A methionine sat on a helix in the middle of the site, with a valine close by and polar residues to either side. It belonged to our target, a non-specific lipid-transfer protein from a flowering plant, and facing it was an antibody Fv. None of these antibodies was ever made or assayed; structures and binding effects alike were predicted.

Here was the target: MASLKVTMAFMMLLLLQESEAAISCNDVTKNLMPCVSYLMSGSGKPPSACCDGAKALSLAATSSDDKKAACECIKSVAGNVKYNAKLAEDLPGNCGITLPFSISAGIDCSKIS

And here was the starting design: VH: EVQLVESGGGLVQPGGSLRLSCAASGFTLSNYFMHWVRQAPGKGLEWVAYIFPGINFKSYADSVKGRFTISADTSKNTAYLQMNSLRAEDTAVYYCARVDLVEGDDDDDYGPETIQYWGQGTLVTVSS VL: DIQMTQSPSSLSASVGDRVTITCRASQSIKNYLAWYQQKPGKAPKLLIYSASSLQSGVPSRFSGSRSGTDFTLTISSLQPEDFATYYCQQNKRLPYTFGQGTKVEIK

Computed backbone of the complex, before any changes:
Amino acid sequence: MASLKVTMAFMMLLLLQESEAAISCNDVTKNLMPCVSYLMSGSGKPPSACCDGAKALSLAATSSDDKKAACECIKSVAGNVKYNAKLAEDLPGNCGITLPFSISAGIDCSKIS
Amino acid sequence: EVQLVESGGGLVQPGGSLRLSCAASGFTLSNYFMHWVRQAPGKGLEWVAYIFPGINFKSYADSVKGRFTISADTSKNTAYLQMNSLRAEDTAVYYCARVDLVEGDDDDDYGPETIQYWGQGTLVTVSS
Amino acid sequence: DIQMTQSPSSLSASVGDRVTITCRASQSIKNYLAWYQQKPGKAPKLLIYSASSLQSGVPSRFSGSRSGTDFTLTISSLQPEDFATYYCQQNKRLPYTFGQGTKVEIK
Repeated sequence: MASLKVTMAFMMLLLLQESEAAISCNDVTKNLMPCVSYLMSGSGKPPSACCDGAKALSLAATSSDDKKAACECIKSVAGNVKYNAKLAEDLPGNCGITLPFSISAGIDCSKIS
Repeated sequence: EVQLVESGGGLVQPGGSLRLSCAASGFTLSNYFMHWVRQAPGKGLEWVAYIFPGINFKSYADSVKGRFTISADTSKNTAYLQMNSLRAEDTAVYYCARVDLVEGDDDDDYGPETIQYWGQGTLVTVSS
Repeated sequence: DIQMTQSPSSLSASVGDRVTITCRASQSIKNYLAWYQQKPGKAPKLLIYSASSLQSGVPSRFSGSRSGTDFTLTISSLQPEDFATYYCQQNKRLPYTFGQGTKVEIK
């Protein structure tokens, strides 16, 4: 009886250790905050801090679930601000990164692999 | 003319609460990141929090996380800092601040967002 | 967090002197550094942004420079109105952090 309880506790600890934290919307917003003013009212090339944050987020989003979570956060934000659609479309290219989706309020995050 | 006017500071006992206001004029609050920065008497400056009104873009310094809440009411063009569970080390002048995009160098169109405007500050004193 | 080490903590100088204040970042912050002036009882005022760019309305006797992670604010000819405390700030990464300040006293 003591051996079974110890085994179950150990299995629960292993499950907790094997759980990976998903990318939260707080993680997304922390990395992308330097992009917001540029996307709303800027022109030309993005700020370095914007591109650095986008690259860091792209590298941190390793799983399909991470990419979907980041996509849903970005979609929610884009629905609540008036941004320049052309700057948003050009942002990945201007920062030298690739995204599996266009930055817009209309993104279908379910199709991200 | 851009103006930021803080209010709501005062004397409060440890464990108490205060709500600071930052009334903005000369610009539309919802278009800018707004920050709170504090300065303990005779000490340096410490960043506290930011908000971009109308979205879930906000962050807090570790020293205040879980106790302070930043918010905004865009219809009143006003940002707020709700301070709960106040401690003696929260005693400071609290400034609200607006950051702007700034010009970059020859290689970049923009530099980092930089605090361009500060309010006058409001004093919070946490004492028994 | 990125620590900003500012020196000296205070200095005294005469009107007309060249004054130099130094700030070192604990890691690379590129040119993501601002300098502020604060007079007693007043809010800080932006002097320099992007390490070396002079804010509009700031006298040209103020200048900023960068060498790696070392940053310098220079006042080429100190004036009586330059009595103040000066702060550097990194704005590359949250939490934004400030140097401890340099109090400049006029002899």

Numbering ran sequentially along each chain, and I'll mark antibody residues VH or VL; unmarked residues are the target's. That methionine, Met33, lay against VH Phe33, Tyr50 and Phe57. The third VH loop reached from Ser37 to Pro47, while VL covered Ser48, Ala49 and Asp52. Each round began from the best design so far, the parent.

Round one changed VH phenylalanine 33 to tryptophan, glycine 54 to phenylalanine and tyrosine 110 to aspartate. The phenylalanine had touched Met33 and Val36, the glycine had grazed Asn80, and the tyrosine had covered Tyr38, Gly42 and Pro47. Compared with the parent, the variant showed a large loss of predicted affinity. It could not be placed reliably, so the cause stayed open.

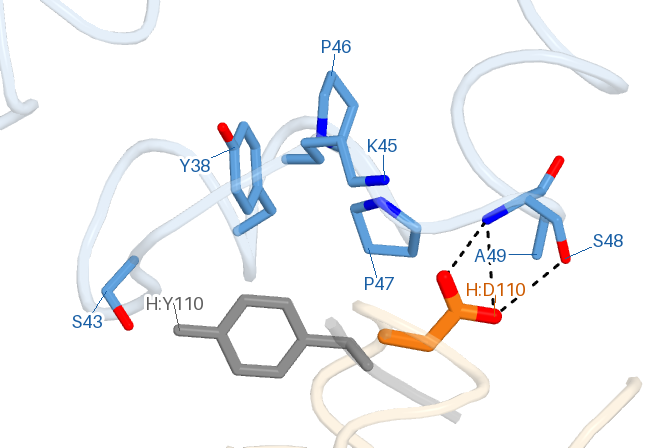
VH tyrosine 110 (gray) to aspartate (orange), with target residues including Tyr38 and Pro47 in blue. These views use one predicted model apiece and draw its polar contacts as dashes; the description keeps to bonds found in a majority of the models.

Round two took VH isoleucine 55 to arginine and VL serine 53 to threonine. The isoleucine had rested against Asn80 and Val81; the serine had no lasting contact. So, variant versus parent: the variant was predicted to bind far more weakly. No dependable structure emerged to say why.

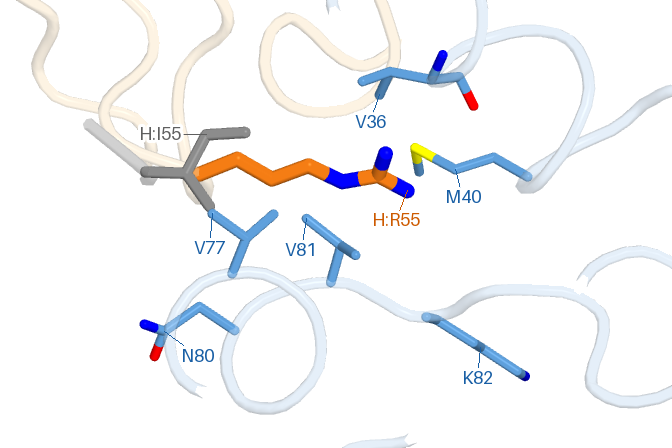
VH isoleucine 55 to arginine, overlaid on the parent's pose near Asn80 and Val81.

Round three paired VH serine 59 to alanine with VL serine 53 to threonine. Neither serine had steadily touched the target. If these went ahead, the prediction said, the parent would be far outperformed, and both were carried forward. The alanine settled against Thr29 and Lys30, while the threonine still had no steady partner. VH Trp47 now reached Lys30, and VH Tyr50 and the VH Lys58 backbone hydrogen-bonded to Thr29, though some packing elsewhere was lost. Perhaps shedding a hydroxyl let this strand sit closer to the helix.

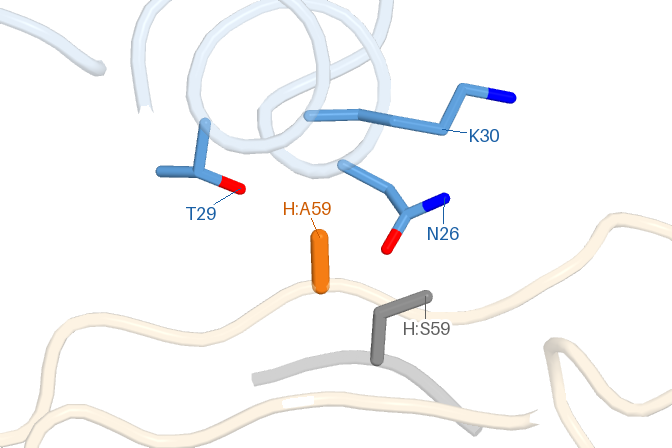
VH serine 59 to alanine, beside Asn26, Thr29 and Lys30.

Round four returned VH alanine 59 to serine, beside Thr29 and Lys30, and changed VH glutamine 116, which had no steady contact, to arginine. Against the new parent, computed affinity fell sharply. The serine only brushed Asn26 and Lys30, and neighbouring backbone hydrogen bonds to Thr29 and Asn26 disappeared. Since the arginine stayed off the target, losing the alanine was the likelier cause.

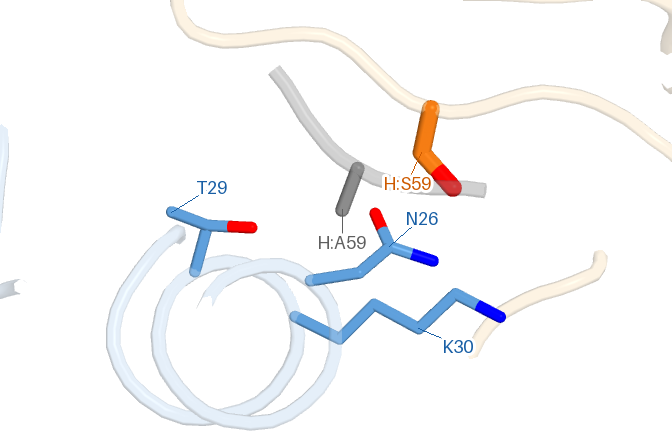
VH alanine 59 to serine, beside Asn26, Thr29 and Lys30.

Round five tried VH tyrosine 110 to isoleucine and VL arginine 93 to tyrosine. The old ring had lain across Ser37, Tyr38, Gly42 and Pro47, and the arginine had hydrogen-bonded to Asn31. Variant versus parent, then: much weaker modelled binding. The complex was too uncertain to blame either substitution.

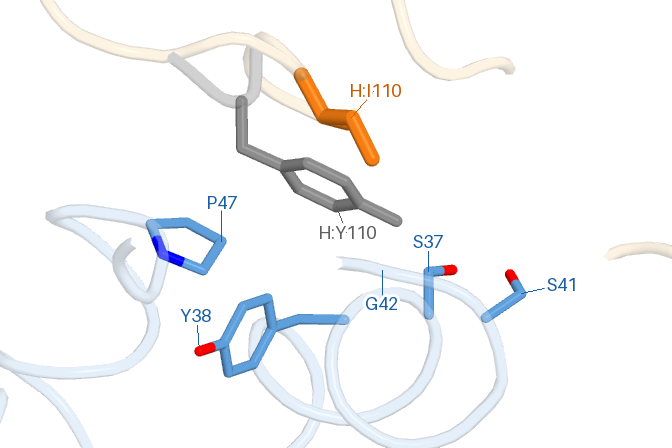
VH tyrosine 110 to isoleucine, overlaid on the parent's pose near Tyr38 and Pro47.

Round six combined VH alanine 59 to serine, VH tyrosine 110 to glycine and VL lysine 92 to aspartate. The first two had held the patches we just saw; the lysine had hydrogen-bonded to Ser48 and formed a salt bridge with Asp52. With these in place, the parent was expected to remain much the better binder. No reliable arrangement was found, though an aspartate facing Asp52 could have been repelled.

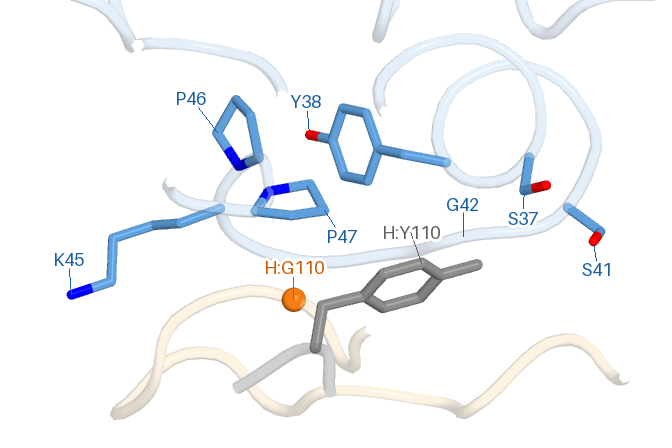
VH tyrosine 110 to glycine, with Ser37, Tyr38, Gly42 and Pro47.

Round seven changed VH tyrosine 110 to leucine, VL tyrosine 32 to leucine and VL leucine 94 to histidine. These had touched, respectively, the Tyr38 patch, Ala49, and Lys30 with Met33. Relative to the parent, predicted affinity dropped steeply. Three contact points had changed together, and no trustworthy structure separated their effects.

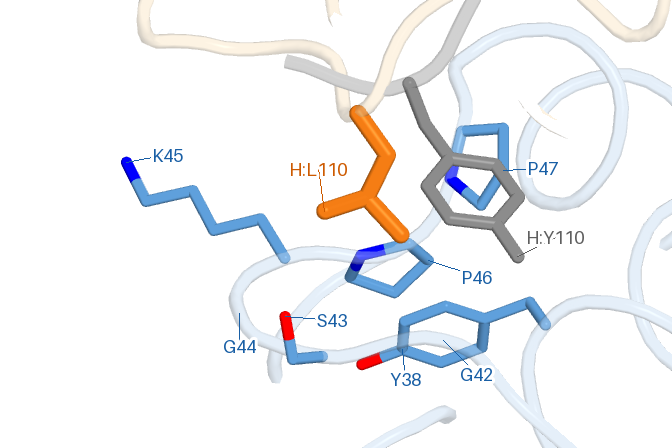
VH tyrosine 110 to leucine, with Tyr38, Gly42 and Pro47.

Round eight brought VH tyrosine 50 to lysine, VH aspartate 109 to asparagine and VL tyrosine 32 to glycine. The tyrosines had hydrogen-bonded to the backbones of Thr29 and Ala49, and the aspartate had skimmed Lys45. So, against the parent: far weaker binding was predicted. The new contacts were uncertain, but removing two rings that supplied both packing and hydrogen bonds was plausibly costly.

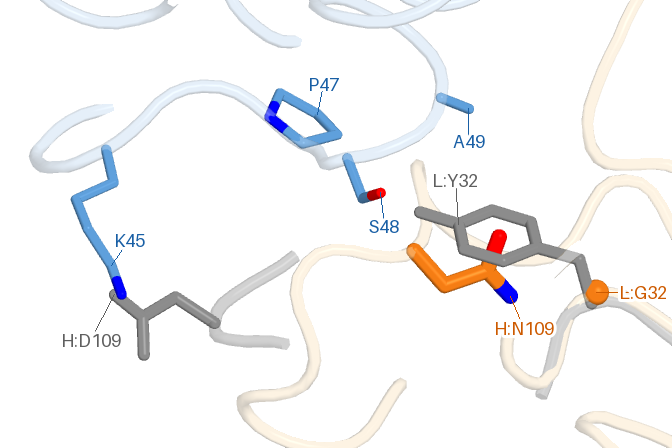
VH aspartate 109 to asparagine and VL tyrosine 32 to glycine, overlaid on the parent's pose near Lys45 and Ala49.

Round nine took VH phenylalanine 57 to leucine, VH tyrosine 110 to glycine and VL lysine 92 to phenylalanine. The old phenylalanine had touched Thr29, Val36 and Val77, the tyrosine the Tyr38 patch, and the lysine Ser48, Ala49 and Asp52. If these went ahead, the parent was predicted to be outperformed, and all three were kept. The leucine held the same partners, while the glycine gave up its patch. VL Phe92 covered the lysine's surface, and VL Arg93 took over the salt bridge to Asp52. Gaining a ring while keeping the charge pair may have offset the missing tyrosine.

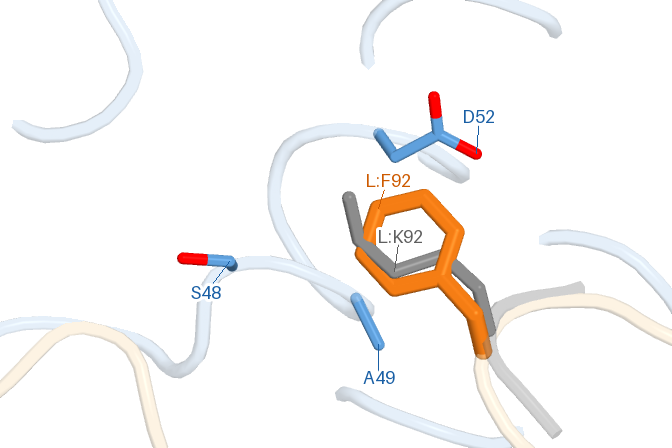
VL lysine 92 to phenylalanine, beside Ser48, Ala49 and Asp52.

Round ten changed VH aspartate 105 to valine, VL tyrosine 32 to asparagine and VL phenylalanine 92 to lysine. The aspartate had no steady contact, while both rings had engaged Ser48 and Ala49. Compared with the parent, the variant showed a large computed loss of affinity. The antibody shifted, the asparagine scarcely reached Ser48, and the lysine regained its salt bridge as VL Arg93 lost its own. This helix seemed better served by broad aromatic faces.

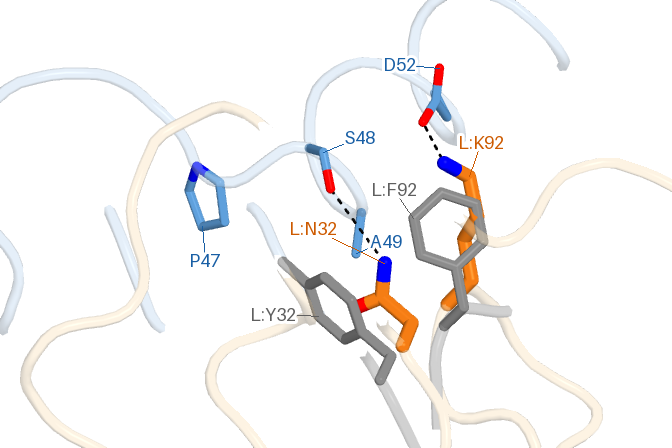
VL phenylalanine 92 to lysine and tyrosine 32 to asparagine, near Ser48, Ala49 and Asp52.

Round eleven tried VH phenylalanine 52 to tyrosine, leucine 101 to methionine and glycine 110 to aspartate. The phenylalanine had touched Val36 and Met40, the leucine Ser37, and the glycine nothing consistently. Variant versus parent: about the same predicted binding, so the parent stayed. The tyrosine kept Met40, the methionine kept Ser37, and the aspartate just grazed Pro47. Two conservative swaps probably preserved enough packing.

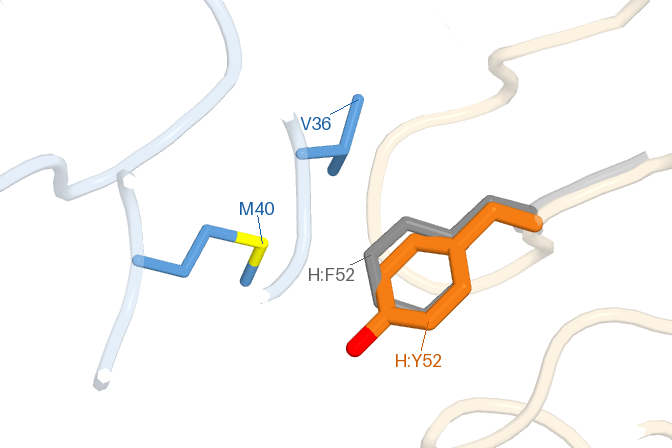
VH phenylalanine 52 to tyrosine, beside Val36 and Met40.

Round twelve changed VH proline 53 to aspartate, isoleucine 55 to arginine and glycine 110 to tyrosine. Only the isoleucine had held steady contacts, with Asn80 and Val81. With these made, the parent was expected to be surpassed, and the variant replaced it. The tyrosine reclaimed Ser37, Tyr38, Gly42 and Pro47. The arginine lay against Asn80, which the aspartate brushed, and VH Asn56 gained hydrogen bonds to Ser76. The restored ring, the altered loop, or both could have helped.

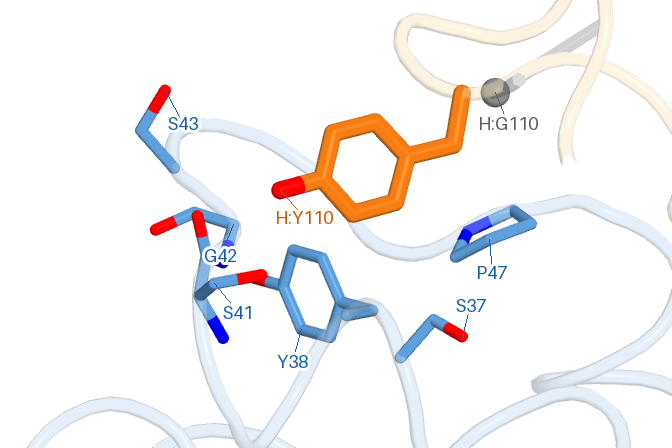
VH glycine 110 to tyrosine, with Ser37, Tyr38, Gly42 and Pro47.

Round thirteen took VH tyrosine 50 to alanine and aspartate 107 to serine. The tyrosine had touched Met33 and Thr29, bonding to the latter's backbone; the aspartate had skimmed Lys45 and Ser48. Next to the parent, modelled affinity fell heavily. The alanine kept only Met33, the serine had no steady contact, and VH Asn56 and Lys58 lost hydrogen bonds. The ring had probably braced that whole stretch.

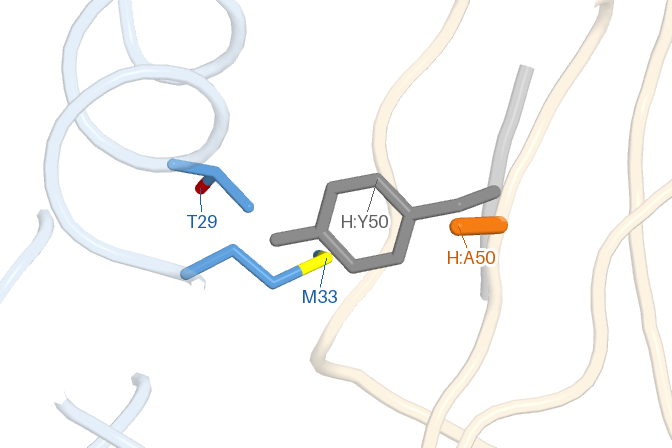
VH tyrosine 50 to alanine, beside Thr29 and Met33.

Round fourteen changed VH tyrosine 50 to arginine, aspartate 53 to isoleucine and tyrosine 110 to arginine. The rings had covered Thr29, Met33 and the Tyr38 patch, and the aspartate had brushed Asn80. So, variant versus parent: far weaker predicted binding. Its placement was unreliable, but flexible, charged side chains were probably poor stand-ins on those uncharged surfaces.

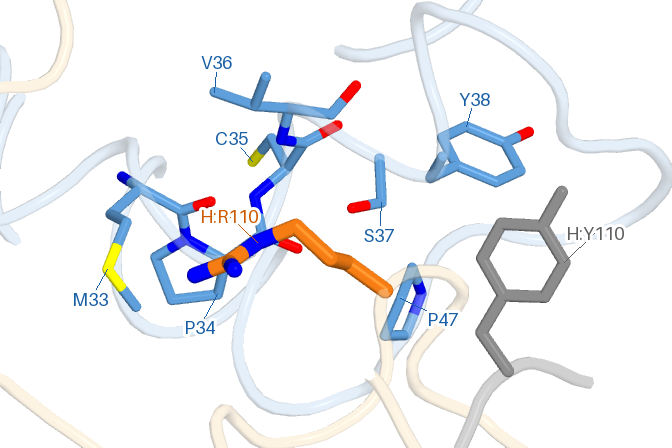
VH tyrosine 110 to arginine, overlaid on the parent's pose near Ser37, Tyr38 and Pro47.

The best design came from round twelve and was predicted to bind far better than the start. It carried VH Asp53, Arg55, Leu57 and Ala59, with VL Thr53 and Phe92.

Here was its sequence: VH: EVQLVESGGGLVQPGGSLRLSCAASGFTLSNYFMHWVRQAPGKGLEWVAYIFDGRNLKAYADSVKGRFTISADTSKNTAYLQMNSLRAEDTAVYYCARVDLVEGDDDDDYGPETIQYWGQGTLVTVSS VL: DIQMTQSPSSLSASVGDRVTITCRASQSIKNYLAWYQQKPGKAPKLLIYSASTLQSGVPSRFSGSRSGTDFTLTISSLQPEDFATYYCQQNFRLPYTFGQGTKVEIK

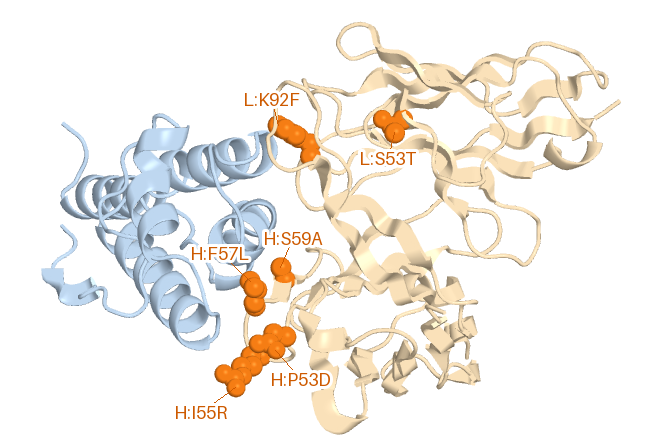
The final complex, with the target pale blue, the binder pale orange and side chains that differ from the start as orange spheres.

What did this target want? Along Thr29, Lys30 and Met33, the predictions favored tyrosine at VH 50 and a small alanine at VH 59, with hydrophobic side chains at VH 33, 52 and 57 extending the cover to Val36, Met40 and Val77. Around Ser48, Ala49 and Asp52, they favored rings at VL 32 and 92, with VL Arg93 supplying the positive charge. Tyrosine at VH 110 suited the Tyr38 patch, although one improved design managed with glycine.

Substitutions always came in groups, so these preferences remained inferences. With that caution, the predictions argued against serine at VH 59, against an acid facing Asp52, and against trading the tyrosines at VH 50 or VL 32 for smaller or charged side chains.